User: Which surface of the target does this antibody Fv cover?

The target is a DUF2188 domain-containing protein from Burkholderia stabilis, possibly one domain of it: MTTSSSLLSQAPPALHVFEQDGGWHWGITIPRAIGSGFKLIAYSEHIFSAEDTAQRDGDRALASIVASDGH

The starting design is: VH: QVQLQQSGTELKKPGASVKISCKATGYRFSVDLVEWIKQRPGHGLEWIGEIFVGEGYTNYNENFKGKATFTANTSSNTVYMQLSSLTSEDSAVYYCARAYALIDIDYWGQGTLVTVSA VL: DIVMTQSQKFMSTSVGDRVSVTCKASQNIGDDLAWYQEKPGQSPKTLIYSASSRFSGVPDRFTGSASGTDFTLTITNVQSEDLAEYFCQQDYYDPITFGGGTKLEIK

Predicted structure:
Amino acid sequence: MTTSSSLLSQAPPALHVFEQDGGWHWGITIPRAIGSGFKLIAYSEHIFSAEDTAQRDGDRALASIVASDGH
Amino acid sequence: QVQLQQSGTELKKPGASVKISCKATGYRFSVDLVEWIKQRPGHGLEWIGEIFVGEGYTNYNENFKGKATFTANTSSNTVYMQLSSLTSEDSAVYYCARAYALIDIDYWGQGTLVTVSA
Amino acid sequence: DIVMTQSQKFMSTSVGDRVSVTCKASQNIGDDLAWYQEKPGQSPKTLIYSASSRFSGVPDRFTGSASGTDFTLTITNVQSEDLAEYFCQQDYYDPITFGGGTKLEIK
Repeated sequence: MTTSSSLLSQAPPALHVFEQDGGWHWGITIPRAIGSGFKLIAYSEHIFSAEDTAQRDGDRALASIVASDGH
Repeated sequence: QVQLQQSGTELKKPGASVKISCKATGYRFSVDLVEWIKQRPGHGLEWIGEIFVGEGYTNYNENFKGKATFTANTSSNTVYMQLSSLTSEDSAVYYCARAYALIDIDYWGQGTLVTVSA
Repeated sequence: DIVMTQSQKFMSTSVGDRVSVTCKASQNIGDDLAWYQEKPGQSPKTLIYSASSRFSGVPDRFTGSASGTDFTLTITNVQSEDLAEYFCQQDYYDPITFGGGTKLEIK
């Protein structure tokens, strides 16, 4: 009862795309139920040369997380 | 293998500050959440706060606001915690720890002993 | 703040035994509970995350379970190397909070 569904049912995951040290990255977080903190649930293992490439890869990862929850 | 290596033992006087380093080996910080935890005998483990390395966001336990400050230097693969205005209550072992996807904390640093005495 | 209560501070057992370490959350935290092992002279290591999932490399004699706000770490076939302090932790609410710990001694 108390597994991955509780992570997704609390609040939607958020995709973060950002530049660091000359490369582009993404991370996916969920907020804690109370407070301003969040939990990291996925991140890019690649460093992307362009923002749109990081965005597309992050969008696929987010879609995969949402799909794995759904059934 | 992933490891978090912290700076060594610190002996400080009241009123001073200290900066503890936490360097990752076996992987590079990028989008990591790094947690900081205080351990004193008889007081258990206290969460100090966290830094989201990728965007530099910090989140502090209310009890440590104004005491602790987190920073990161991604080019040196290192995060830092500075403790200001030290008192004897700050004498403790301090841990950095990595939070990873769906896991609260997967790897802990070895700890840094800070002793504050007059 | 969410209080995590480990009511037994000390437990003593023998090699081969079964032992259960308990942790109670003061409010509903879902399954956002972890168990850590701190052996003498070593930093903590993760045993269990999400209440019942074993971290990589953790032997299957360690199991986590939950019933409402009551959480249990069960160690079967206790080994001498299980001499440690065991902590629970929640990260459902800010601030993250830990249980007071349970020291397991092996006869």

Model: It covers a strand surface that includes His16, Phe18, His25 and Phe38 to Tyr43, plus the adjoining loop from Arg32 to Gly37. Binder residues carry H: for the heavy chain or L: for the light, numbered sequentially along each chain, and unprefixed residues are the target's. All structures and binding outcomes here come from computation, not measurement.

User: What happens with H:glutamate 55 to proline and H:alanine 101 to proline?

Model: This mutant is expected to be a stronger binder, and it becomes the parent sequence. In CDR-H3, H:Ala101 touches only Ile41, whereas proline also reaches Leu40 and Tyr43. In CDR-H2, H:Pro55 gives up glutamate's hydrogen bond to His16 but stays against Phe18. Compact, rigid rings plausibly suit these largely nonpolar patches, though neither change can be credited separately.

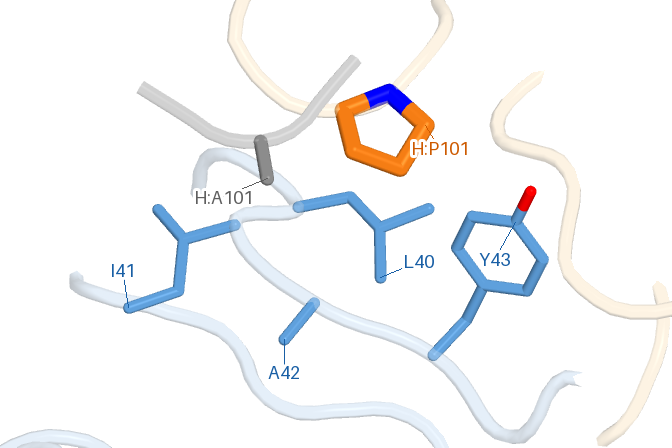
H:alanine 101 to proline beside Leu40, Ile41, Ala42 and Tyr43, with the old side chain gray, the new one orange and target residues blue. Only one of the repeated predictions is pictured each time, with dashes for its possible hydrogen bonds; the description keeps to bonds found in a majority of the models.

User: How about L:glycine 30 to serine with L:tyrosine 93 to phenylalanine?

Model: No real difference is predicted, so the parent sequence stays. Position 30 in CDR-L1 has no lasting target contact either way. In CDR-L3, phenylalanine lies against Ala33 and Ile34 as tyrosine does, suggesting the hydroxyl adds little.

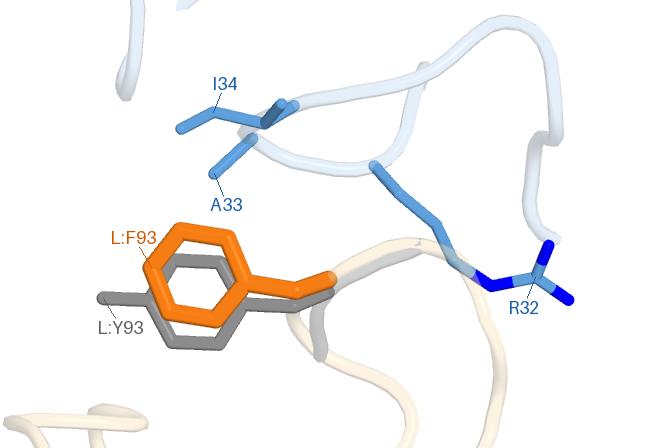
L:tyrosine 93 to phenylalanine, with Arg32, Ala33 and Ile34.

User: And H:phenylalanine 29 to valine, H:glycine 54 to serine and L:aspartate 94 to glutamate?

Model: Together they give a large predicted loss and are dropped. In CDR-H1, position 29 loses its backbone hydrogen bond to Gln20, although H:Val31 gains one while leaving Phe18 and Tyr43. H:Ser54 meets Phe18 more fully than glycine does. L:Glu94 keeps aspartate's salt bridge to Arg32 and hydrogen bonds to the backbone of Ile34, Ser36 and Gly37. A disturbed CDR-H1 may be responsible, but no change is isolated.

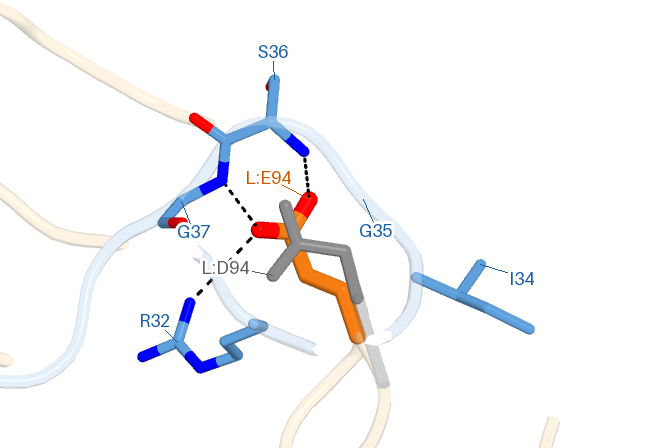
L:aspartate 94 to glutamate, with Arg32 and Ile34 to Gly37.

User: What about H:leucine 33 to aspartate and L:isoleucine 96 to alanine?

Model: The mutant is expected to be a much weaker binder and is set aside. H:Leu33 rests on Phe38, which aspartate only grazes, and alanine loses the contact L:Ile96 makes with Arg32. A carboxylate is probably a poor partner for that aromatic face, though either change could contribute.

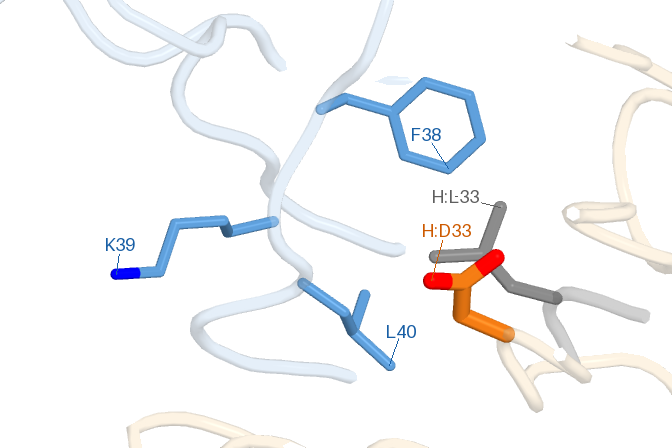
H:leucine 33 to aspartate, with Phe38, Lys39 and Leu40.

User: What does L:tyrosine 92 to arginine do?

Model: Predicted binding is about the same, and the parent sequence stands. The ring's contact with Ala33 goes, but the hydrogen bond between their backbones remains. This CDR-L3 position seems to work mainly through its main chain.

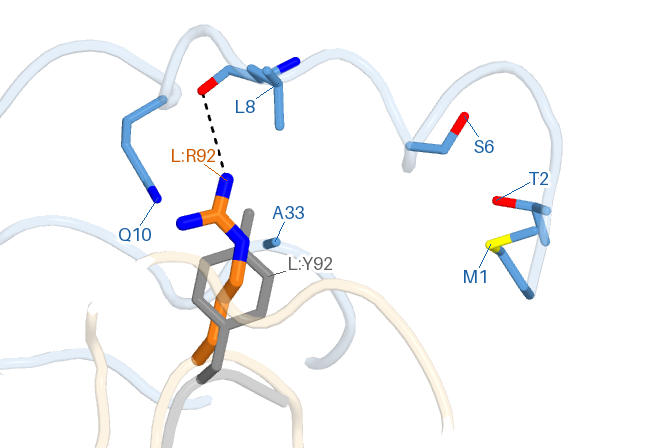
L:tyrosine 92 to arginine, with Ala33 and the N-terminal residues Met1, Thr2, Ser6, Leu8 and Gln10.

User: And L:isoleucine 96 to valine?

Model: It is predicted to be neutral and is not kept. Valine, one carbon smaller, only brushes Arg32, so isoleucine's closer fit appears dispensable.

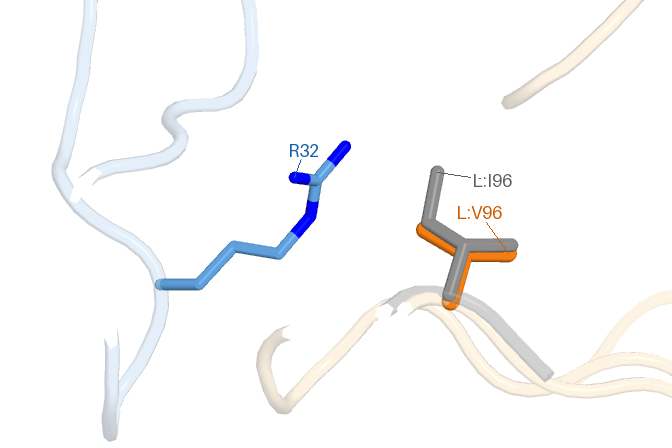
L:isoleucine 96 to valine, beside Arg32.

User: Suppose we combine H:phenylalanine 52 to asparagine, H:tyrosine 100 to alanine and L:tyrosine 93 to phenylalanine?

Model: A large loss is predicted, leaving the parent sequence in place. H:Phe52 in CDR-H2 spans His16, Thr29, Phe38 and Leu40, while the small, polar asparagine just skims His16 and Thr29. H:Ala100 gives up tyrosine's hydrogen bond and close contact with Tyr43, and L:Phe93 keeps Ile34 but not Ala33. The light-chain change looks harmless in the earlier pairing, so suspicion falls on the lost heavy-chain rings.

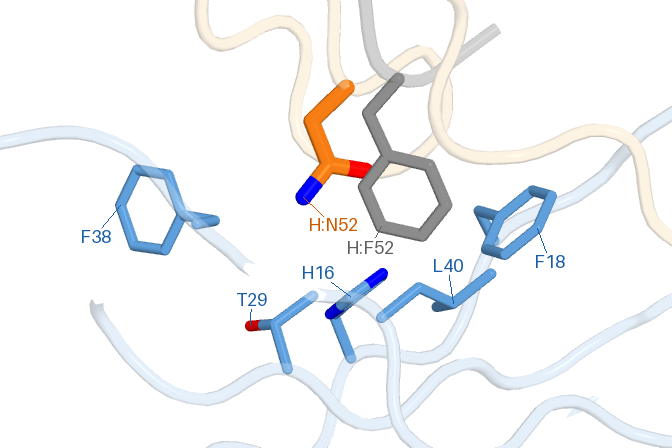
H:phenylalanine 52 to asparagine, with His16, Phe18, Thr29, Phe38 and Leu40.

User: What of H:serine 30 to alanine, H:phenylalanine 52 to tyrosine and L:tyrosine 92 to arginine?

Model: This is a predicted gain, and all three enter the parent sequence. H:Ser30 only grazes the target, whereas alanine settles against Gln20 and His25 and makes a backbone hydrogen bond to Gln20. H:Tyr52 keeps phenylalanine's partners, and L:Arg92 again keeps just the backbone bond to Ala33. Since arginine alone is neutral, the heavy-chain changes are the likelier source, perhaps through a closer seating of CDR-H1.

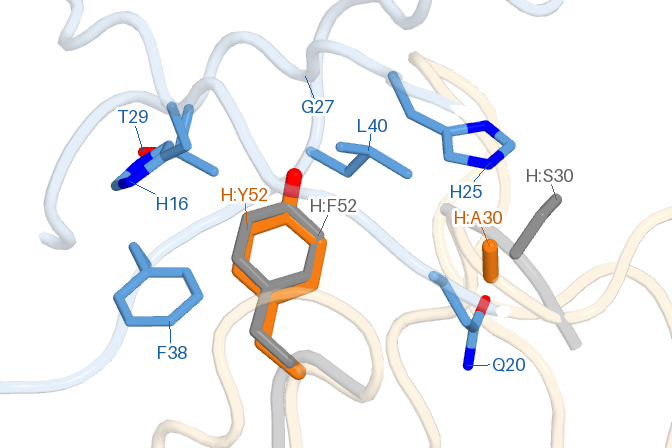
H:phenylalanine 52 to tyrosine and H:serine 30 to alanine, with His16, Gln20, His25, Thr29, Phe38 and Leu40.

User: How does H:leucine 33 to methionine fare?

Model: The prediction hardly moves, so leucine stays. Methionine also rests on Phe38, although a salt bridge from H:Glu35 to Arg32 disappears. Either hydrophobic side chain seems adequate for that ring.

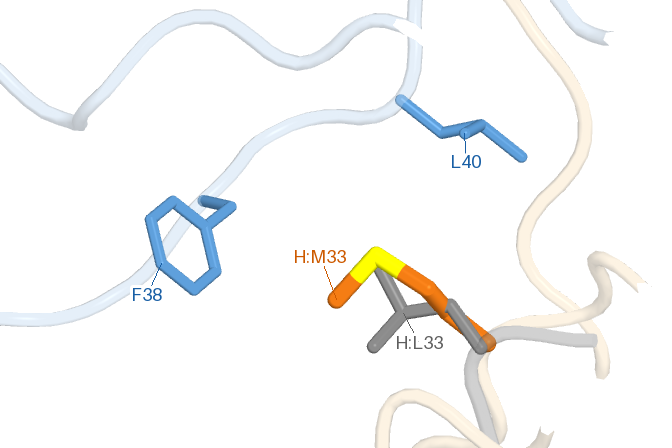
H:leucine 33 to methionine, with Phe38 and Leu40.

User: And H:leucine 102 to valine?

Model: Binding is expected to hold level, and the parent sequence is retained. The shorter side chain in CDR-H3 loses Ile41, but the backbone still hydrogen bonds to that of Leu40, which may be what matters more.

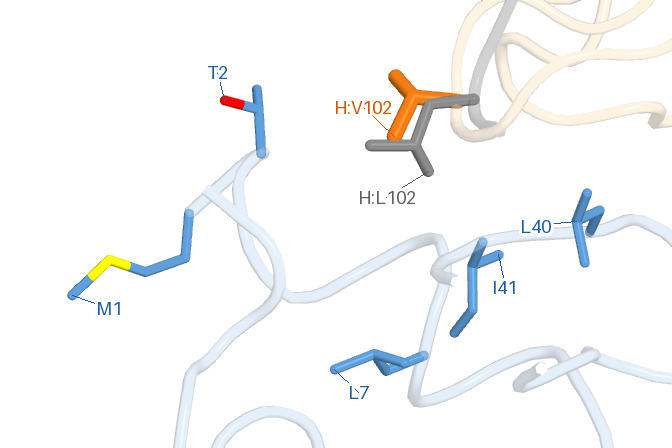
H:leucine 102 to valine, with Leu7, Leu40 and Ile41.

User: What about H:tyrosine 100 to threonine plus L:isoleucine 96 to glutamine?

Model: This mutant is expected to be a weaker binder and is not carried forward. Threonine makes only glancing contact with Tyr43, where tyrosine sits firmly, while glutamine still meets Arg32. H:Leu102 also loses both Ile41 and its backbone bond to Leu40. A shifted CDR-H3 could explain the result, but the two changes cannot be separated.

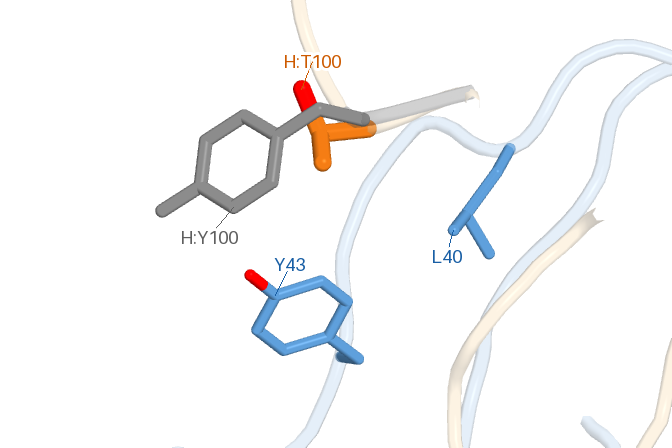
H:tyrosine 100 to threonine, with Leu40 and Tyr43.

User: And L:tyrosine 93 to phenylalanine by itself?

Model: Neither a gain nor a loss is predicted, so tyrosine remains. Both rings cover Ala33 and Ile34, supporting the idea that the hydroxyl is optional.

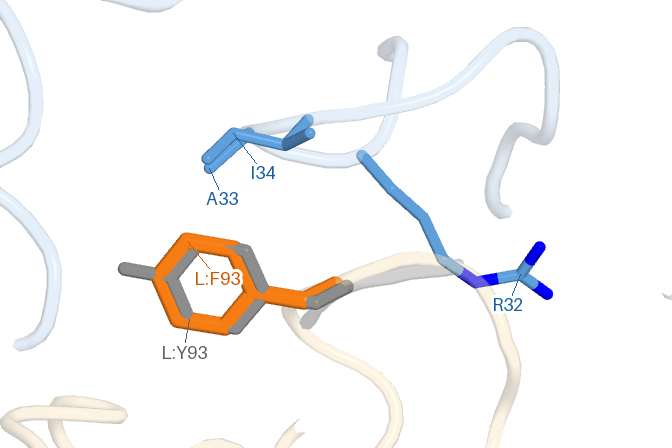
L:tyrosine 93 to phenylalanine, beside Arg32, Ala33 and Ile34.

User: What happens with H:tyrosine 100 to serine?

Model: It comes out about even in the predictions and is not adopted. Serine leaves Tyr43 and only brushes Leu40, and H:Leu102 loses Ile41 but keeps its backbone bond. The ring is apparently not essential, so its removal alone is unlikely to explain the predicted losses of the alanine and threonine mutants.

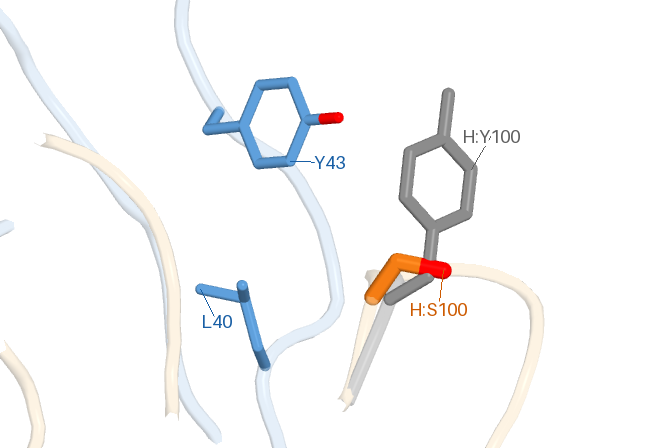
H:tyrosine 100 to serine, with Leu40 and Tyr43.

User: How about H:proline 101 to leucine with L:aspartate 91 to leucine?

Model: The pair brings a large predicted loss and is discarded. H:Leu101 keeps proline's contacts from Leu40 to Tyr43. In CDR-L3, however, leucine forfeits aspartate's salt bridge to Lys39 and the backbone hydrogen bond to Arg32. Removing a charge partner from the lysine is a plausible cause, though losing proline's rigidity could also matter.

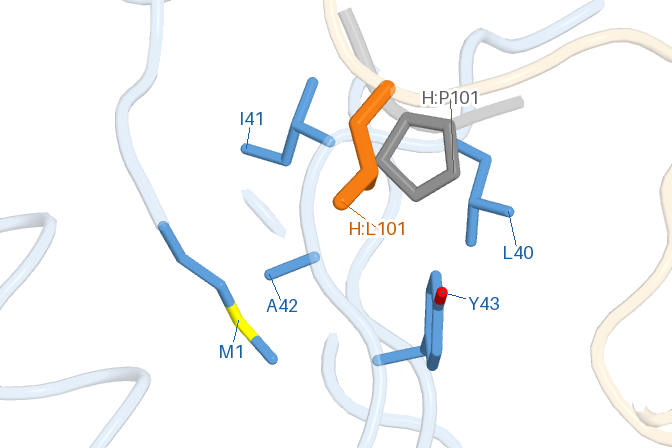
H:proline 101 to leucine, with Leu40 to Tyr43.

User: And H:aspartate 104 to glutamate with L:tyrosine 49 to tryptophan?

Model: Predicted binding is essentially unchanged, as is the parent sequence. H:Asp104 in CDR-H3 just grazes Lys39, while the longer glutamate forms a salt bridge with Arg32. Framework position L:49 has no stable target contact with either ring, and H:Tyr52 loses Leu40. Arg32 already pairs with H:Glu50 and L:Asp94, so another acid may add little.

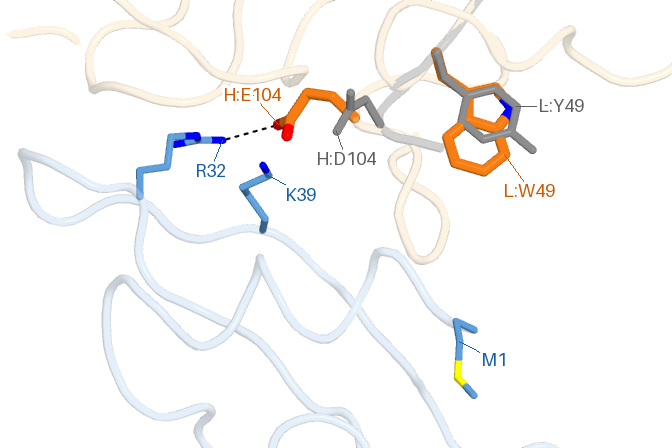
H:aspartate 104 to glutamate and L:tyrosine 49 to tryptophan, with Arg32 and Lys39.

User: What does H:proline 101 to phenylalanine do?

Model: It is expected to make a far weaker binder, so proline stays. Phenylalanine keeps Ile41 and Ala42 but loses Leu40 and Tyr43, and H:Tyr57 comes away from His16. This single change suggests the site needs a compact residue, proline's backbone constraint, or both.

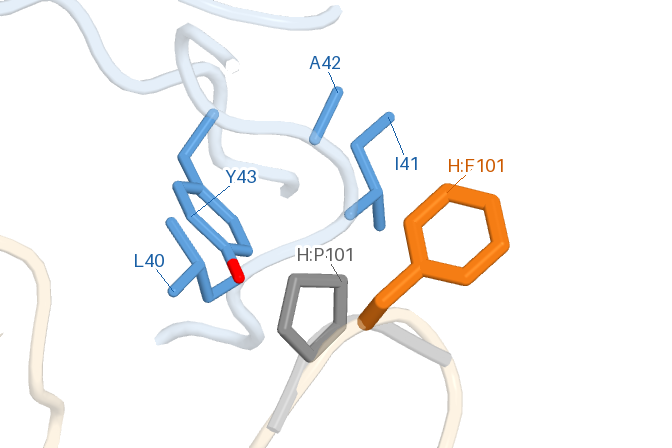
H:proline 101 to phenylalanine, with Leu40, Ile41, Ala42 and Tyr43.

User: And H:aspartate 32 to asparagine?

Model: A gain is predicted, and this mutant becomes the parent sequence. The aspartate in CDR-H1 has no persistent target contact, and asparagine only skims Leu40 and Tyr43. Nearby, H:Arg28 gains Tyr43 and H:Val31 gains Phe18 and His25, while H:Ala30 leaves His25 and H:Glu35 loses its salt bridge to Arg32. Removing a charge beside a largely nonpolar patch may let the loop settle better.

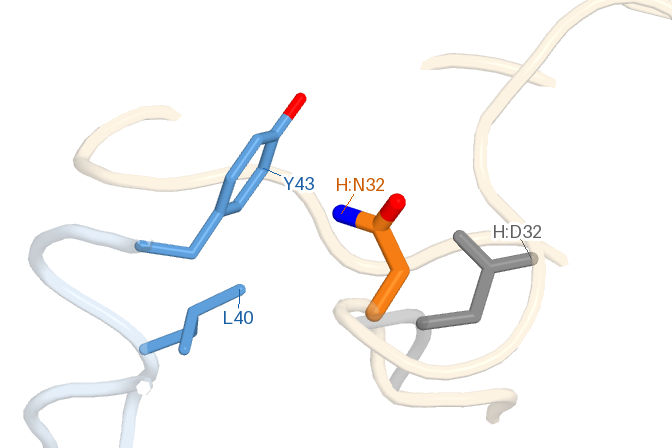
H:aspartate 32 to asparagine, with Leu40 and Tyr43.

User: Which design is best overall?

Model: That last mutant, which is expected to be a much stronger binder than the start and has a confidently modelled interface. It carries H:Ala30, H:Asn32, H:Tyr52, H:Pro55, H:Pro101 and L:Arg92.

Its sequence is: VH: QVQLQQSGTELKKPGASVKISCKATGYRFAVNLVEWIKQRPGHGLEWIGEIYVGPGYTNYNENFKGKATFTANTSSNTVYMQLSSLTSEDSAVYYCARAYPLIDIDYWGQGTLVTVSA VL: DIVMTQSQKFMSTSVGDRVSVTCKASQNIGDDLAWYQEKPGQSPKTLIYSASSRFSGVPDRFTGSASGTDFTLTITNVQSEDLAEYFCQQDRYDPITFGGGTKLEIK

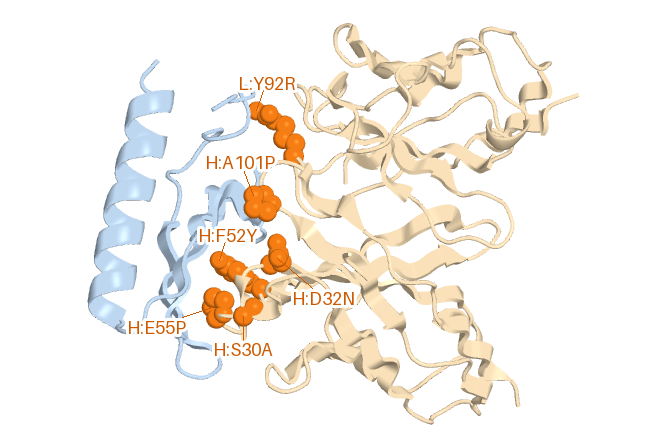
The final complex, with the target pale blue, the binder pale orange and side chains that differ from the start as orange spheres.

User: So what does this target want from a binder?

Model: On the strands, the predictions favor close, uncharged contact: proline at H:101 against Leu40 to Tyr43, an aromatic ring at H:52 between His16, Thr29, Phe38 and Leu40, and leucine or methionine at H:33 on Phe38. Asparagine is preferred to aspartate at H:32. Alanine at H:30 and proline at H:55 also fit, though their support comes only from combined changes.

For the target's basic residues, the best design keeps acidic partners, with H:Glu50 and L:Asp94 at Arg32, and L:Asp32 and L:Asp91 at Lys39. It also keeps backbone hydrogen bonds from H:102, L:92 and L:94. Side chains show some latitude at H:100, H:102, L:92, L:93 and L:96.

The clearest thing to avoid is a bulky aromatic at H:101. With less certainty, the predictions also disfavor a charge at H:33, a small polar residue at H:52, a smaller side chain at H:29 and loss of the acid at L:91.